Designing an antibody against ribosomal protein L29

The target is protein L29 of the 50S ribosomal subunit, from Rhodobacterales. The site of interest is a helical surface that mixes charged, polar and hydrophobic side chains.

Target sequence: MTRPNPNFDLTVEDVDLIETALCQSQKILSQRHLSYEHSAHIEGGASQEKAVRTKEALGRIQSLLGRLQTQKAGGAPAAGLS

The binder is an antibody Fv, which starts as: VH: QVQLVQSGAEVKKPGSSVKVSCKASGGSSSYDPISWVRQAPGQGLEWMGWIIPGYGNTNYAQKFQGRVIITADESSNTAYMELNSLKSEDTAVYYCAKYVSGTGYSGGRRISYEKPIWGQGTMVTVSS VL: DIVLTQTPLSLPVSLGDQASISCRSSQSLTSSSGNSALHWYLQKPGQSPKLLIYKASDRISGVPDRFSGSGSGTDFTLKISRVEAEDLGVYFCSQSLNFPILTFGAGTKLELK

Computed backbone of the complex, before any changes:
Amino acid sequence: MTRPNPNFDLTVEDVDLIETALCQSQKILSQRHLSYEHSAHIEGGASQEKAVRTKEALGRIQSLLGRLQTQKAGGAPAAGLS
Amino acid sequence: QVQLVQSGAEVKKPGSSVKVSCKASGGSSSYDPISWVRQAPGQGLEWMGWIIPGYGNTNYAQKFQGRVIITADESSNTAYMELNSLKSEDTAVYYCAKYVSGTGYSGGRRISYEKPIWGQGTMVTVSS
Amino acid sequence: DIVLTQTPLSLPVSLGDQASISCRSSQSLTSSSGNSALHWYLQKPGQSPKLLIYKASDRISGVPDRFSGSGSGTDFTLKISRVEAEDLGVYFCSQSLNFPILTFGAGTKLELK
């Protein structure tokens, strides 16, 4: 089996589309995260795992958005994204 | 202790706008939601909307959609509620409320969403 | 679009009476785990609302045991076994099924005869 290709041929317009999709996912997941956090408080720990996983996904999205914006500008990764 | 301190009372004319501030102190997360709730004299509580400051997400009650703008400044830990095109019916005490979570791993402290922290309220009077 | 209907809107009592306040929801407030997303607040004159009961029946720390909440689904009740002067004010039910969106009942004013 071959290893995954680490190089992608993306235009700035492709990156803009990816950023738009990530922002939309962030809005959905932030609302879902609040719902799981509230359910964990109402229901005890039953929703705790979902809340943790959703928060982790939000963190990854936020980091990736930061890296995309910095690399579009041709600079080093922004402080606080590493 | 998380505390919410709101800006002072305001007297406004019909057709103008008001912007009420709500400053959080005591080290709460910018990913905890802040809601705005109002209460007209002698009336019940009316939810207006919420913001998650760290994401900038807002959601507004249908009644206020188009008239209310909720914003936040993370550097000052302050949320704002702006209500435009004021009418006499907008005379009320405006509250902010913050639902603080504490399900982190770092200390075992638990902060409950069932116990919101309320600001002291801001009276806004709309009269000619 | 959850509507909470409280009855009565005004409840005159004498000190020492039992008081009973009803909250009816237009939709079930049962969460996915079976708990109720229904809460009770007391607001005294000139004060912000104070949470008394969460999840229909769980008293907040420091709330006297003369307050009890019950009910499920769409019908909920707050009872005060022996009304004291400090209990006077307006009682609101609130729902958080679609947190952080909140809905409040119109309130029940508990007042002296």

Residues are numbered sequentially along each chain, not by an antibody scheme. All structures and binding changes here come from computation, with nothing measured in the lab. Each variant is compared with its parent, the best design so far.

We begin with heavy-chain p.Asn57Ser, in CDR-H2. The starting antibody cannot be placed reliably on the target, so the contacts of Asn57 are unknown. The swap is predicted to strengthen binding, and this variant becomes the parent. Ser57 rests against target Lys27 and hydrogen-bonds to target Ser30, suggesting that a short polar side chain fits well beside the helix.

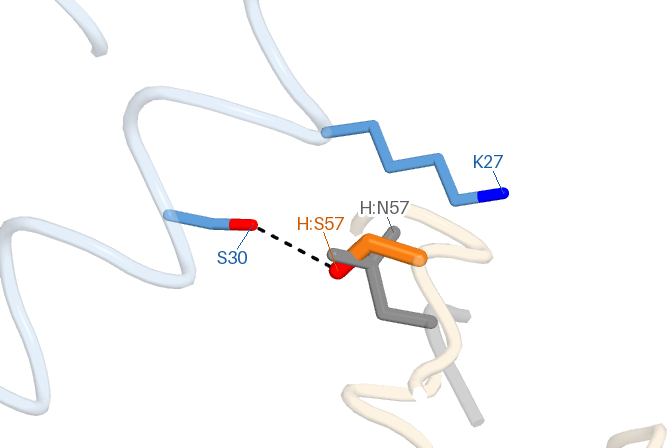
Heavy-chain p.Asn57Ser, with the old side chain in gray, the new one in orange, and target Lys27 and Ser30 in blue. Here and below, any dashes link polar atoms that lie close in one sampled model; the description keeps to bonds found in a majority of the models.

Heavy-chain p.Glu114Met replaces a CDR-H3 glutamate that lies against target His41. Predicted binding is about the same, and the parent stays. Methionine spreads across target Glu37, His38 and His41, and nearby hydrogen bonds form, but heavy-chain Tyr113 loses its packing against those histidines. The gains and losses may cancel.

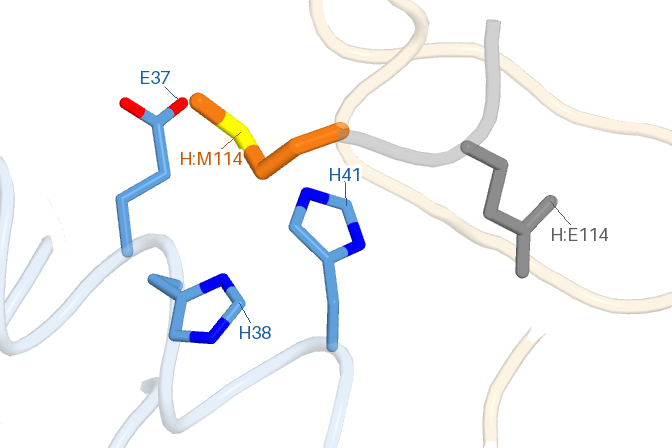
Heavy-chain p.Glu114Met near target Glu37, His38 and His41, with the old binder laid onto the new pose.

Heavy-chain p.Asn59Ser shortens a CDR-H2 residue that only grazes target Gln31. This is predicted to be harmful, so Asn59 stays. Serine makes no lasting contact, probably because it lacks the reach of the amide.

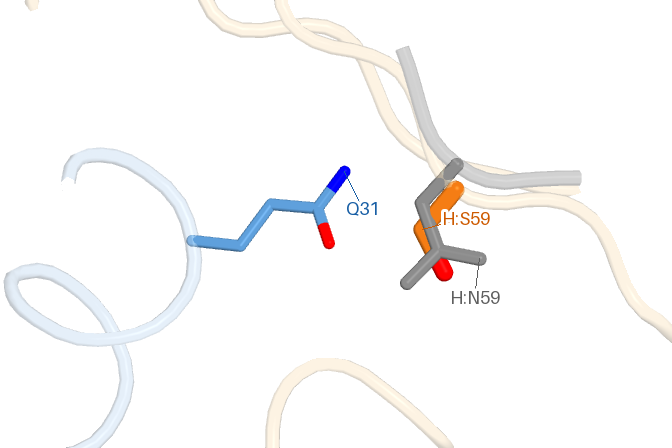
Heavy-chain p.Asn59Ser beside target Gln31.

In heavy-chain p.Gly56Asp/p.Gly102Ala/p.Glu114Met, neither glycine has a stable contact beforehand, while Glu114 touches target His41. The combination is predicted to strengthen binding, and all three swaps are carried forward. Asp56 forms a salt bridge with target Lys27, Met114 covers target His38 and His41, and Ala102 stays clear of the target. Heavy-chain Ser101 also gains hydrogen bonds to target Glu37 and His41. The charge pair is a plausible contributor, since Met114 alone made little difference, but this variant does not isolate it.

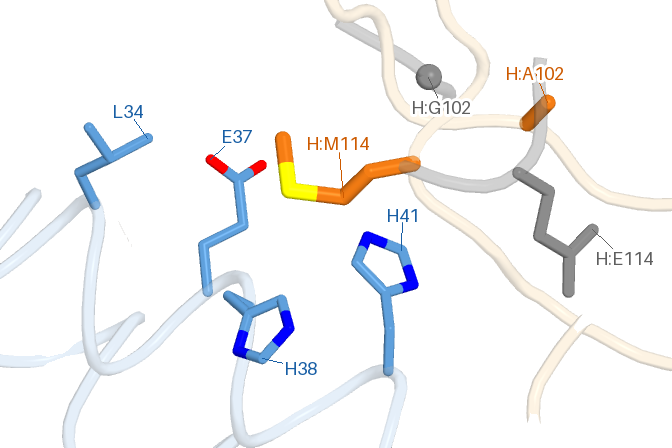
Heavy-chain p.Gly102Ala/p.Glu114Met with target Leu34, Glu37, His38 and His41, the old binder overlaid on the new pose.

Now consider light-chain p.Tyr54Leu/p.Ser96Pro/p.Phe99Tyr. Framework Tyr54 leans on target Ile42. In CDR-L3, Ser96 packs against target His38 and hydrogen-bonds to it through backbone and side chain, while Phe99 contacts target Leu34 and His38. The variant is predicted to weaken binding greatly and is dropped. No reliable pose remains to explain why, although proline lacks both the hydroxyl and the backbone NH of serine.

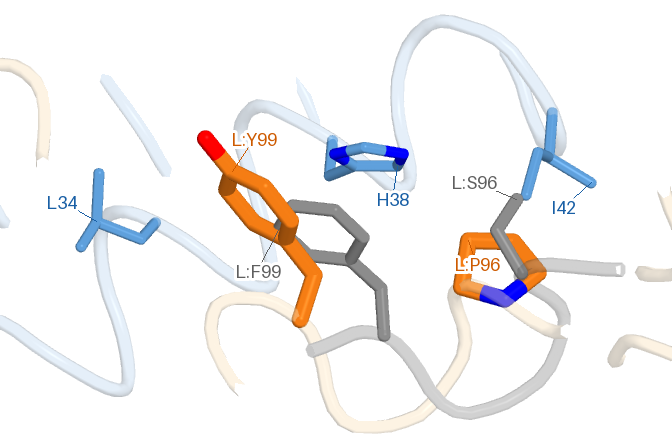
Light-chain p.Ser96Pro/p.Phe99Tyr with target Leu34, His38 and Ile42.

Heavy-chain p.Thr58Ala/p.Tyr113Phe changes a threonine that brushes target Gln31 and a tyrosine whose backbone hydrogen-bonds to target His41. The pair is predicted to be harmful and is not kept. Ala58 still brushes Gln31, but Phe113 loses the backbone bond and scarcely reaches His41. A shift in CDR-H3 may be responsible, though either swap could contribute.

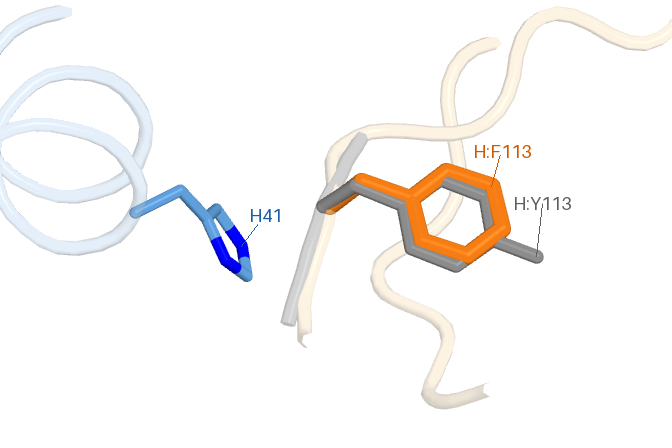
Heavy-chain p.Tyr113Phe beside target His41.

The next variant joins heavy-chain p.Pro33Leu/p.Tyr55Phe to light-chain p.Ser96Asp. Pro33 sits against target Leu34, Tyr55 lies across target Gln26, Ser30 and Leu58, and Ser96 bonds to target His38. Binding is predicted to weaken sharply, and the parent stands. The antibody can no longer be placed with confidence, so contacts cannot tell us which swap matters.

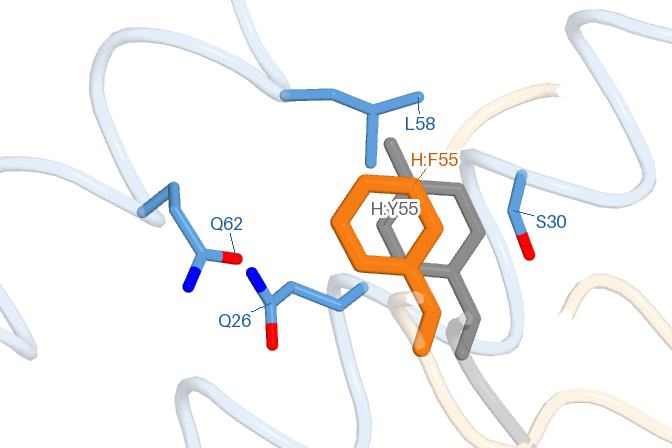
Heavy-chain p.Tyr55Phe among target Gln26, Ser30, Leu58 and Gln62.

Heavy-chain p.Ser101Ile puts a branched hydrocarbon in place of the CDR-H3 serine that hydrogen-bonds to target Glu37 and His41. It is predicted to be harmless but no improvement, so serine stays. Isoleucine packs against the same residues, while some contacts elsewhere with target His41 and Glu43 lapse. Packing can apparently stand in for hydrogen bonding here.

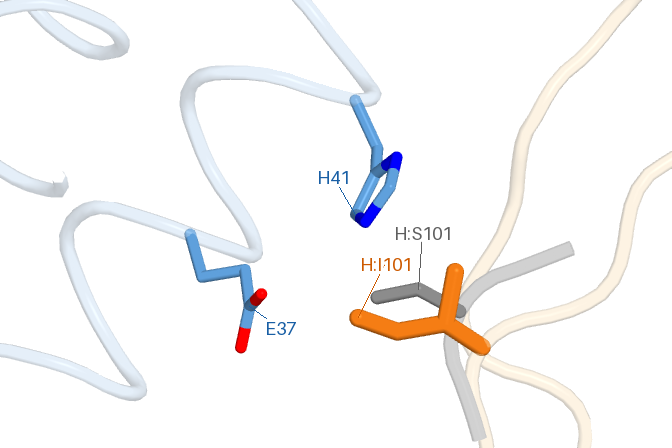
Heavy-chain p.Ser101Ile with target Glu37 and His41.

Light-chain p.Tyr54Leu now appears alone, replacing the ring that leans on target Ile42. It is predicted to be very harmful and is discarded. Leucine has no stable target contact, and the interface rearranges: heavy-chain Ile52 leaves target Leu34, and heavy-chain Ser101 loses its bond to target His41. The long aromatic side chain probably helps seat the whole Fv, a reminder that framework residues can belong to the binding surface.

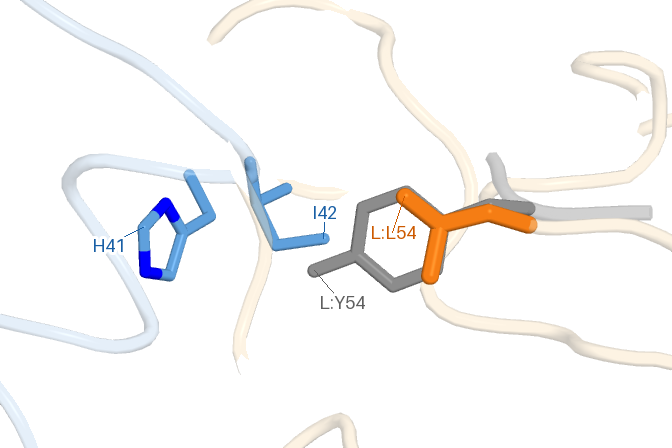
Light-chain p.Tyr54Leu near target His41 and Ile42.

Heavy-chain p.Asp56Trp exchanges the aspartate paired with target Lys27 for a large neutral ring. The swap is predicted to weaken binding, so Asp56 remains. Tryptophan finds no lasting partner, and neighbouring heavy-chain Ser57 also loses its hold on Lys27. Lost charge, added bulk or both could explain the result.

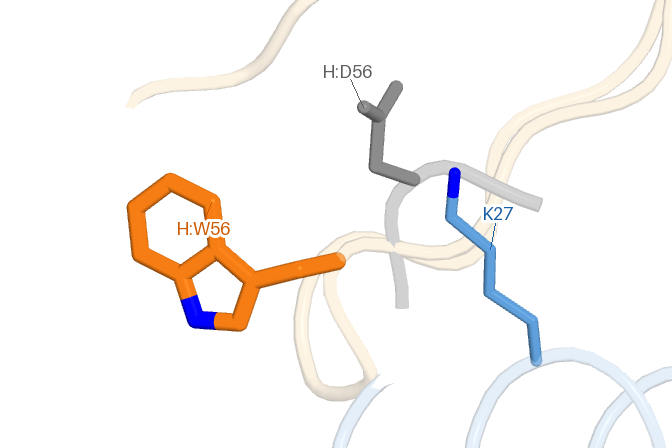
Heavy-chain p.Asp56Trp beside target Lys27.

Heavy-chain p.Tyr31Asp comes together with light-chain p.Ser32His. Tyr31, in CDR-H1, has no regular target partner, while Ser32, in CDR-L1, hydrogen-bonds to target Glu43. The pair is predicted to be helpful and enters the parent. Asp31 makes a salt bridge with target Lys55, His32 bonds to Glu43 through its backbone, and light-chain Ser33 gains hydrogen bonds to the same glutamate. The benefit could come from the new charge pair, a better-placed CDR-L1, or both.

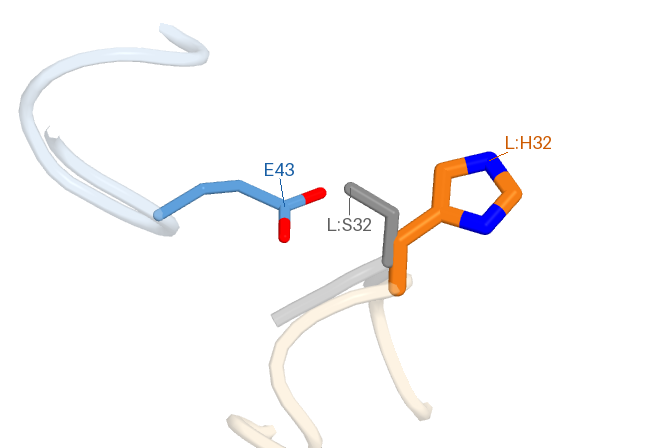
Light-chain p.Ser32His beside target Glu43.

Light-chain p.Ser96Arg places a long, positive side chain where serine touches and hydrogen-bonds to target His38. Binding is predicted to weaken, and the swap is set aside. Arginine keeps the packing and the backbone bond but not the side-chain bond. A small hydroxyl probably suits this close approach to the histidine better.

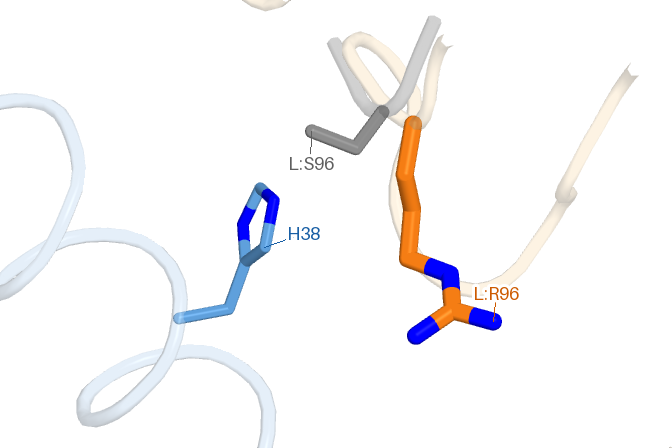
Light-chain p.Ser96Arg beside target His38.

Heavy-chain p.Ser101Phe returns to the serine bonded to target Glu37 and His41. This swap is predicted to be harmful, leaving the parent unchanged. Phenylalanine contacts only His41. Isoleucine gave up the same hydrogen bonds at no apparent cost, so the likelier problem is that the larger, flat ring cannot settle against Glu37 as well.

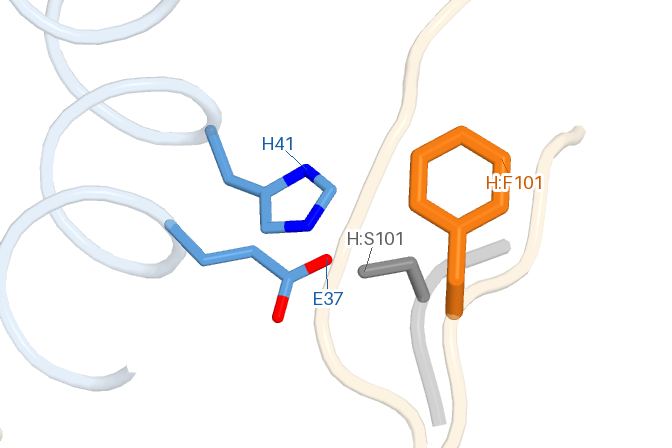
Heavy-chain p.Ser101Phe with target Glu37 and His41.

Light-chain p.Phe99Leu trades the ring spanning target Leu34 and His38 for a smaller aliphatic group. It is predicted to weaken binding greatly, and Phe99 is retained. Leucine still meets His38 but no longer reaches Leu34. Hydrophobic character alone seems insufficient here, where the breadth of the ring bridges neighbouring turns of the helix.

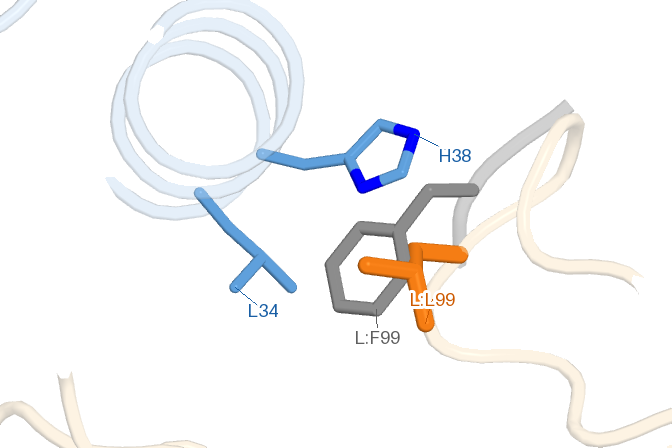
Light-chain p.Phe99Leu with target Leu34 and His38.

Another variant combines heavy-chain p.Ser57Asn/p.Ala102Val with light-chain p.His32Asn. In the parent, Ser57 rests on target Lys27 and hydrogen-bonds to its backbone and to target Ser30 and Gln31. Ala102 skims target His41, and the His32 backbone bonds to target Glu43. Together the swaps are predicted to be harmful, and none is kept. Asn57 holds Lys27 but loses the bonds to Ser30 and Gln31, Val102 has no stable contact, and Asn32 preserves the backbone bond. This fits the earlier preference for serine at heavy-chain position 57, without ruling out the other swaps.

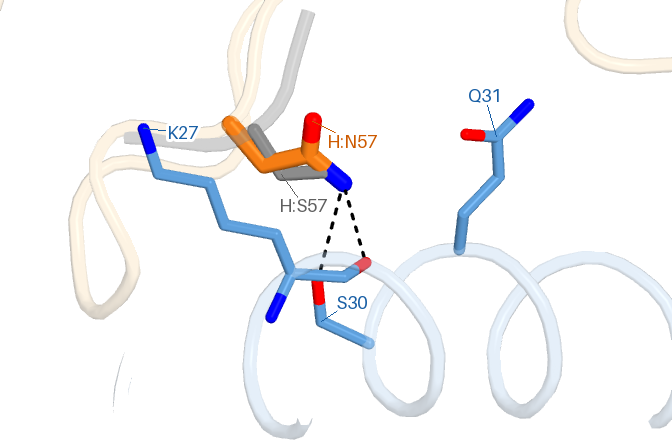
Heavy-chain p.Ser57Asn with target Lys27, Ser30 and Gln31.

Heavy-chain p.Ser57Asn is then paired with light-chain p.Ser96Asp, changing one serine that engages target Lys27, Ser30 and Gln31 and another that engages target His38. The variant is predicted to weaken binding, so both serines stay. Asn57 loses only its bond to Gln31, and Asp96 reproduces the serine's contacts with His38. The missing bond or the added charge may be costly, but the two cannot be separated.

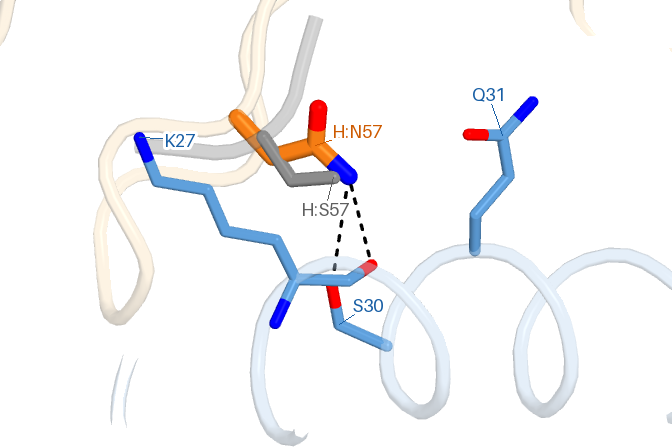
Target Lys27, Ser30 and Gln31 around heavy-chain p.Ser57Asn.

Heavy-chain p.Tyr113Pro accompanies light-chain p.His39Asn. The Tyr113 backbone bonds to target His41, and His39 lightly touches target Ile42. These swaps are predicted to be harmful and are left behind. Pro113 lies against His41 without the bond, and Asn39 loses touch with the target. Heavy-chain Ser101 and Ser112 also lose their bonds to His41, and light-chain Tyr54 comes off Ile42. Proline may reshape CDR-H3, though the light-chain swap could share responsibility.

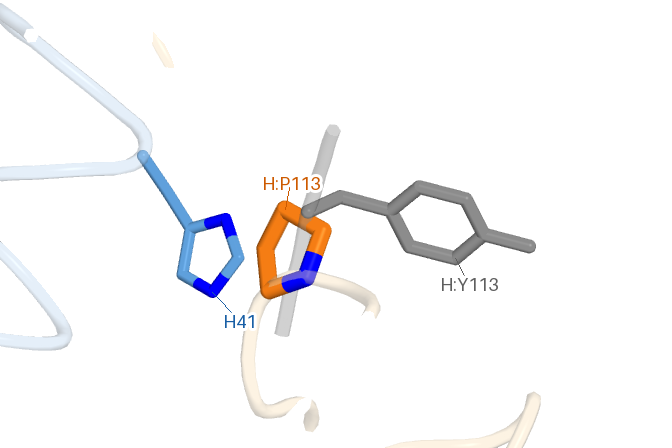
Heavy-chain p.Tyr113Pro beside target His41.

Light-chain p.Ala37Val enlarges a CDR-L1 residue that only just reaches target Ile42. The swap is predicted to strengthen binding and is adopted. Valine packs against Ile42, as does light-chain Asn35, which also bonds to target Glu43. Light-chain Lys55 gains a bond to the Ile42 backbone, although heavy-chain Ser101 loses its bond to target Glu37. The extra methyl groups probably fill a gap and help the light chain close around the isoleucine.

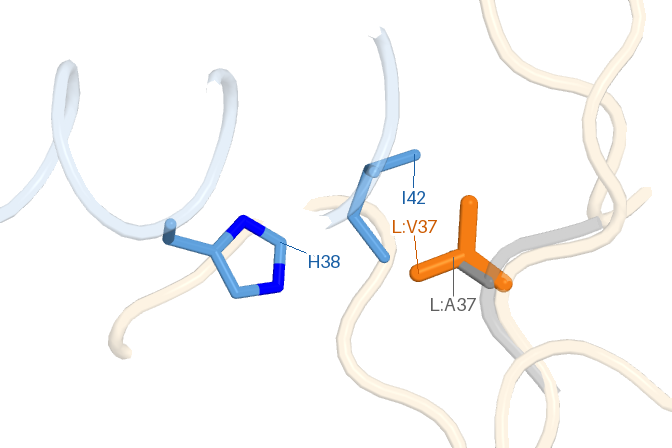
Light-chain p.Ala37Val with target His38 and Ile42.

The best design therefore carries heavy-chain p.Tyr31Asp/p.Gly56Asp/p.Asn57Ser/p.Gly102Ala/p.Glu114Met and light-chain p.Ser32His/p.Ala37Val. It is predicted to bind far better than the start, with moderate confidence in the modelled interface.

Its sequence is: VH: QVQLVQSGAEVKKPGSSVKVSCKASGGSSSDDPISWVRQAPGQGLEWMGWIIPGYDSTNYAQKFQGRVIITADESSNTAYMELNSLKSEDTAVYYCAKYVSATGYSGGRRISYMKPIWGQGTMVTVSS VL: DIVLTQTPLSLPVSLGDQASISCRSSQSLTSHSGNSVLHWYLQKPGQSPKLLIYKASDRISGVPDRFSGSGSGTDFTLKISRVEAEDLGVYFCSQSLNFPILTFGAGTKLELK

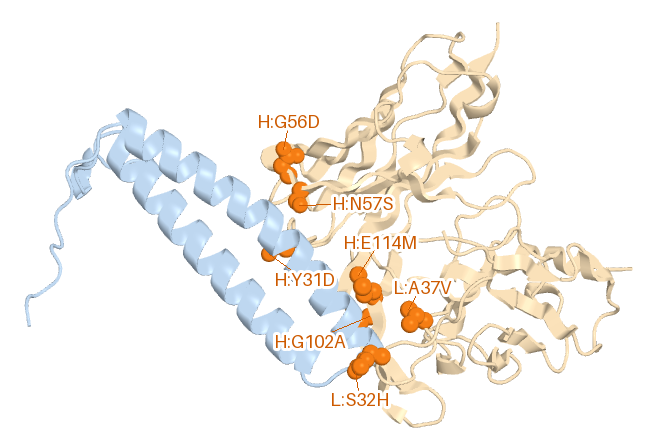
The whole final complex, with the target in pale blue, the binder in pale orange, and side chains that differ from the start as orange spheres.

What does this target want from a binder? The predictions favor well-fitted cover for target Leu34, His38 and Ile42. The clearest preferences are for aromatic rings at light-chain Tyr54 and Phe99, with light-chain Val37 adding modest hydrophobic bulk beside Ile42. In the model, heavy-chain Pro33, Trp50 and Ile52 complete the packing around Leu34, and heavy-chain Met114 lies across target His38 and His41.

Close to the helix, the predictions favor compact hydrogen-bonding residues: heavy-chain Ser57 against target Lys27, Ser30 and Gln31, heavy-chain Asn59 reaching Gln31, and light-chain Ser96 against His38. CDR-H3 supplies polar partners for target His41, and CDR-L1 does so for target Glu43. Aspartates at heavy-chain positions 31 and 56 appear to suit target Lys55 and Lys27, respectively, although both arrived with other swaps and the Asp56 salt bridge is not a steady feature of the final model.

The predictions argue against leucine in place of either light-chain ring, against large aromatics at heavy-chain positions 56 and 101, and against arginine at light-chain position 96. Replacing heavy-chain Tyr113 or introducing proline into the contacting loops also looks unfavorable, though that evidence comes only from combined swaps.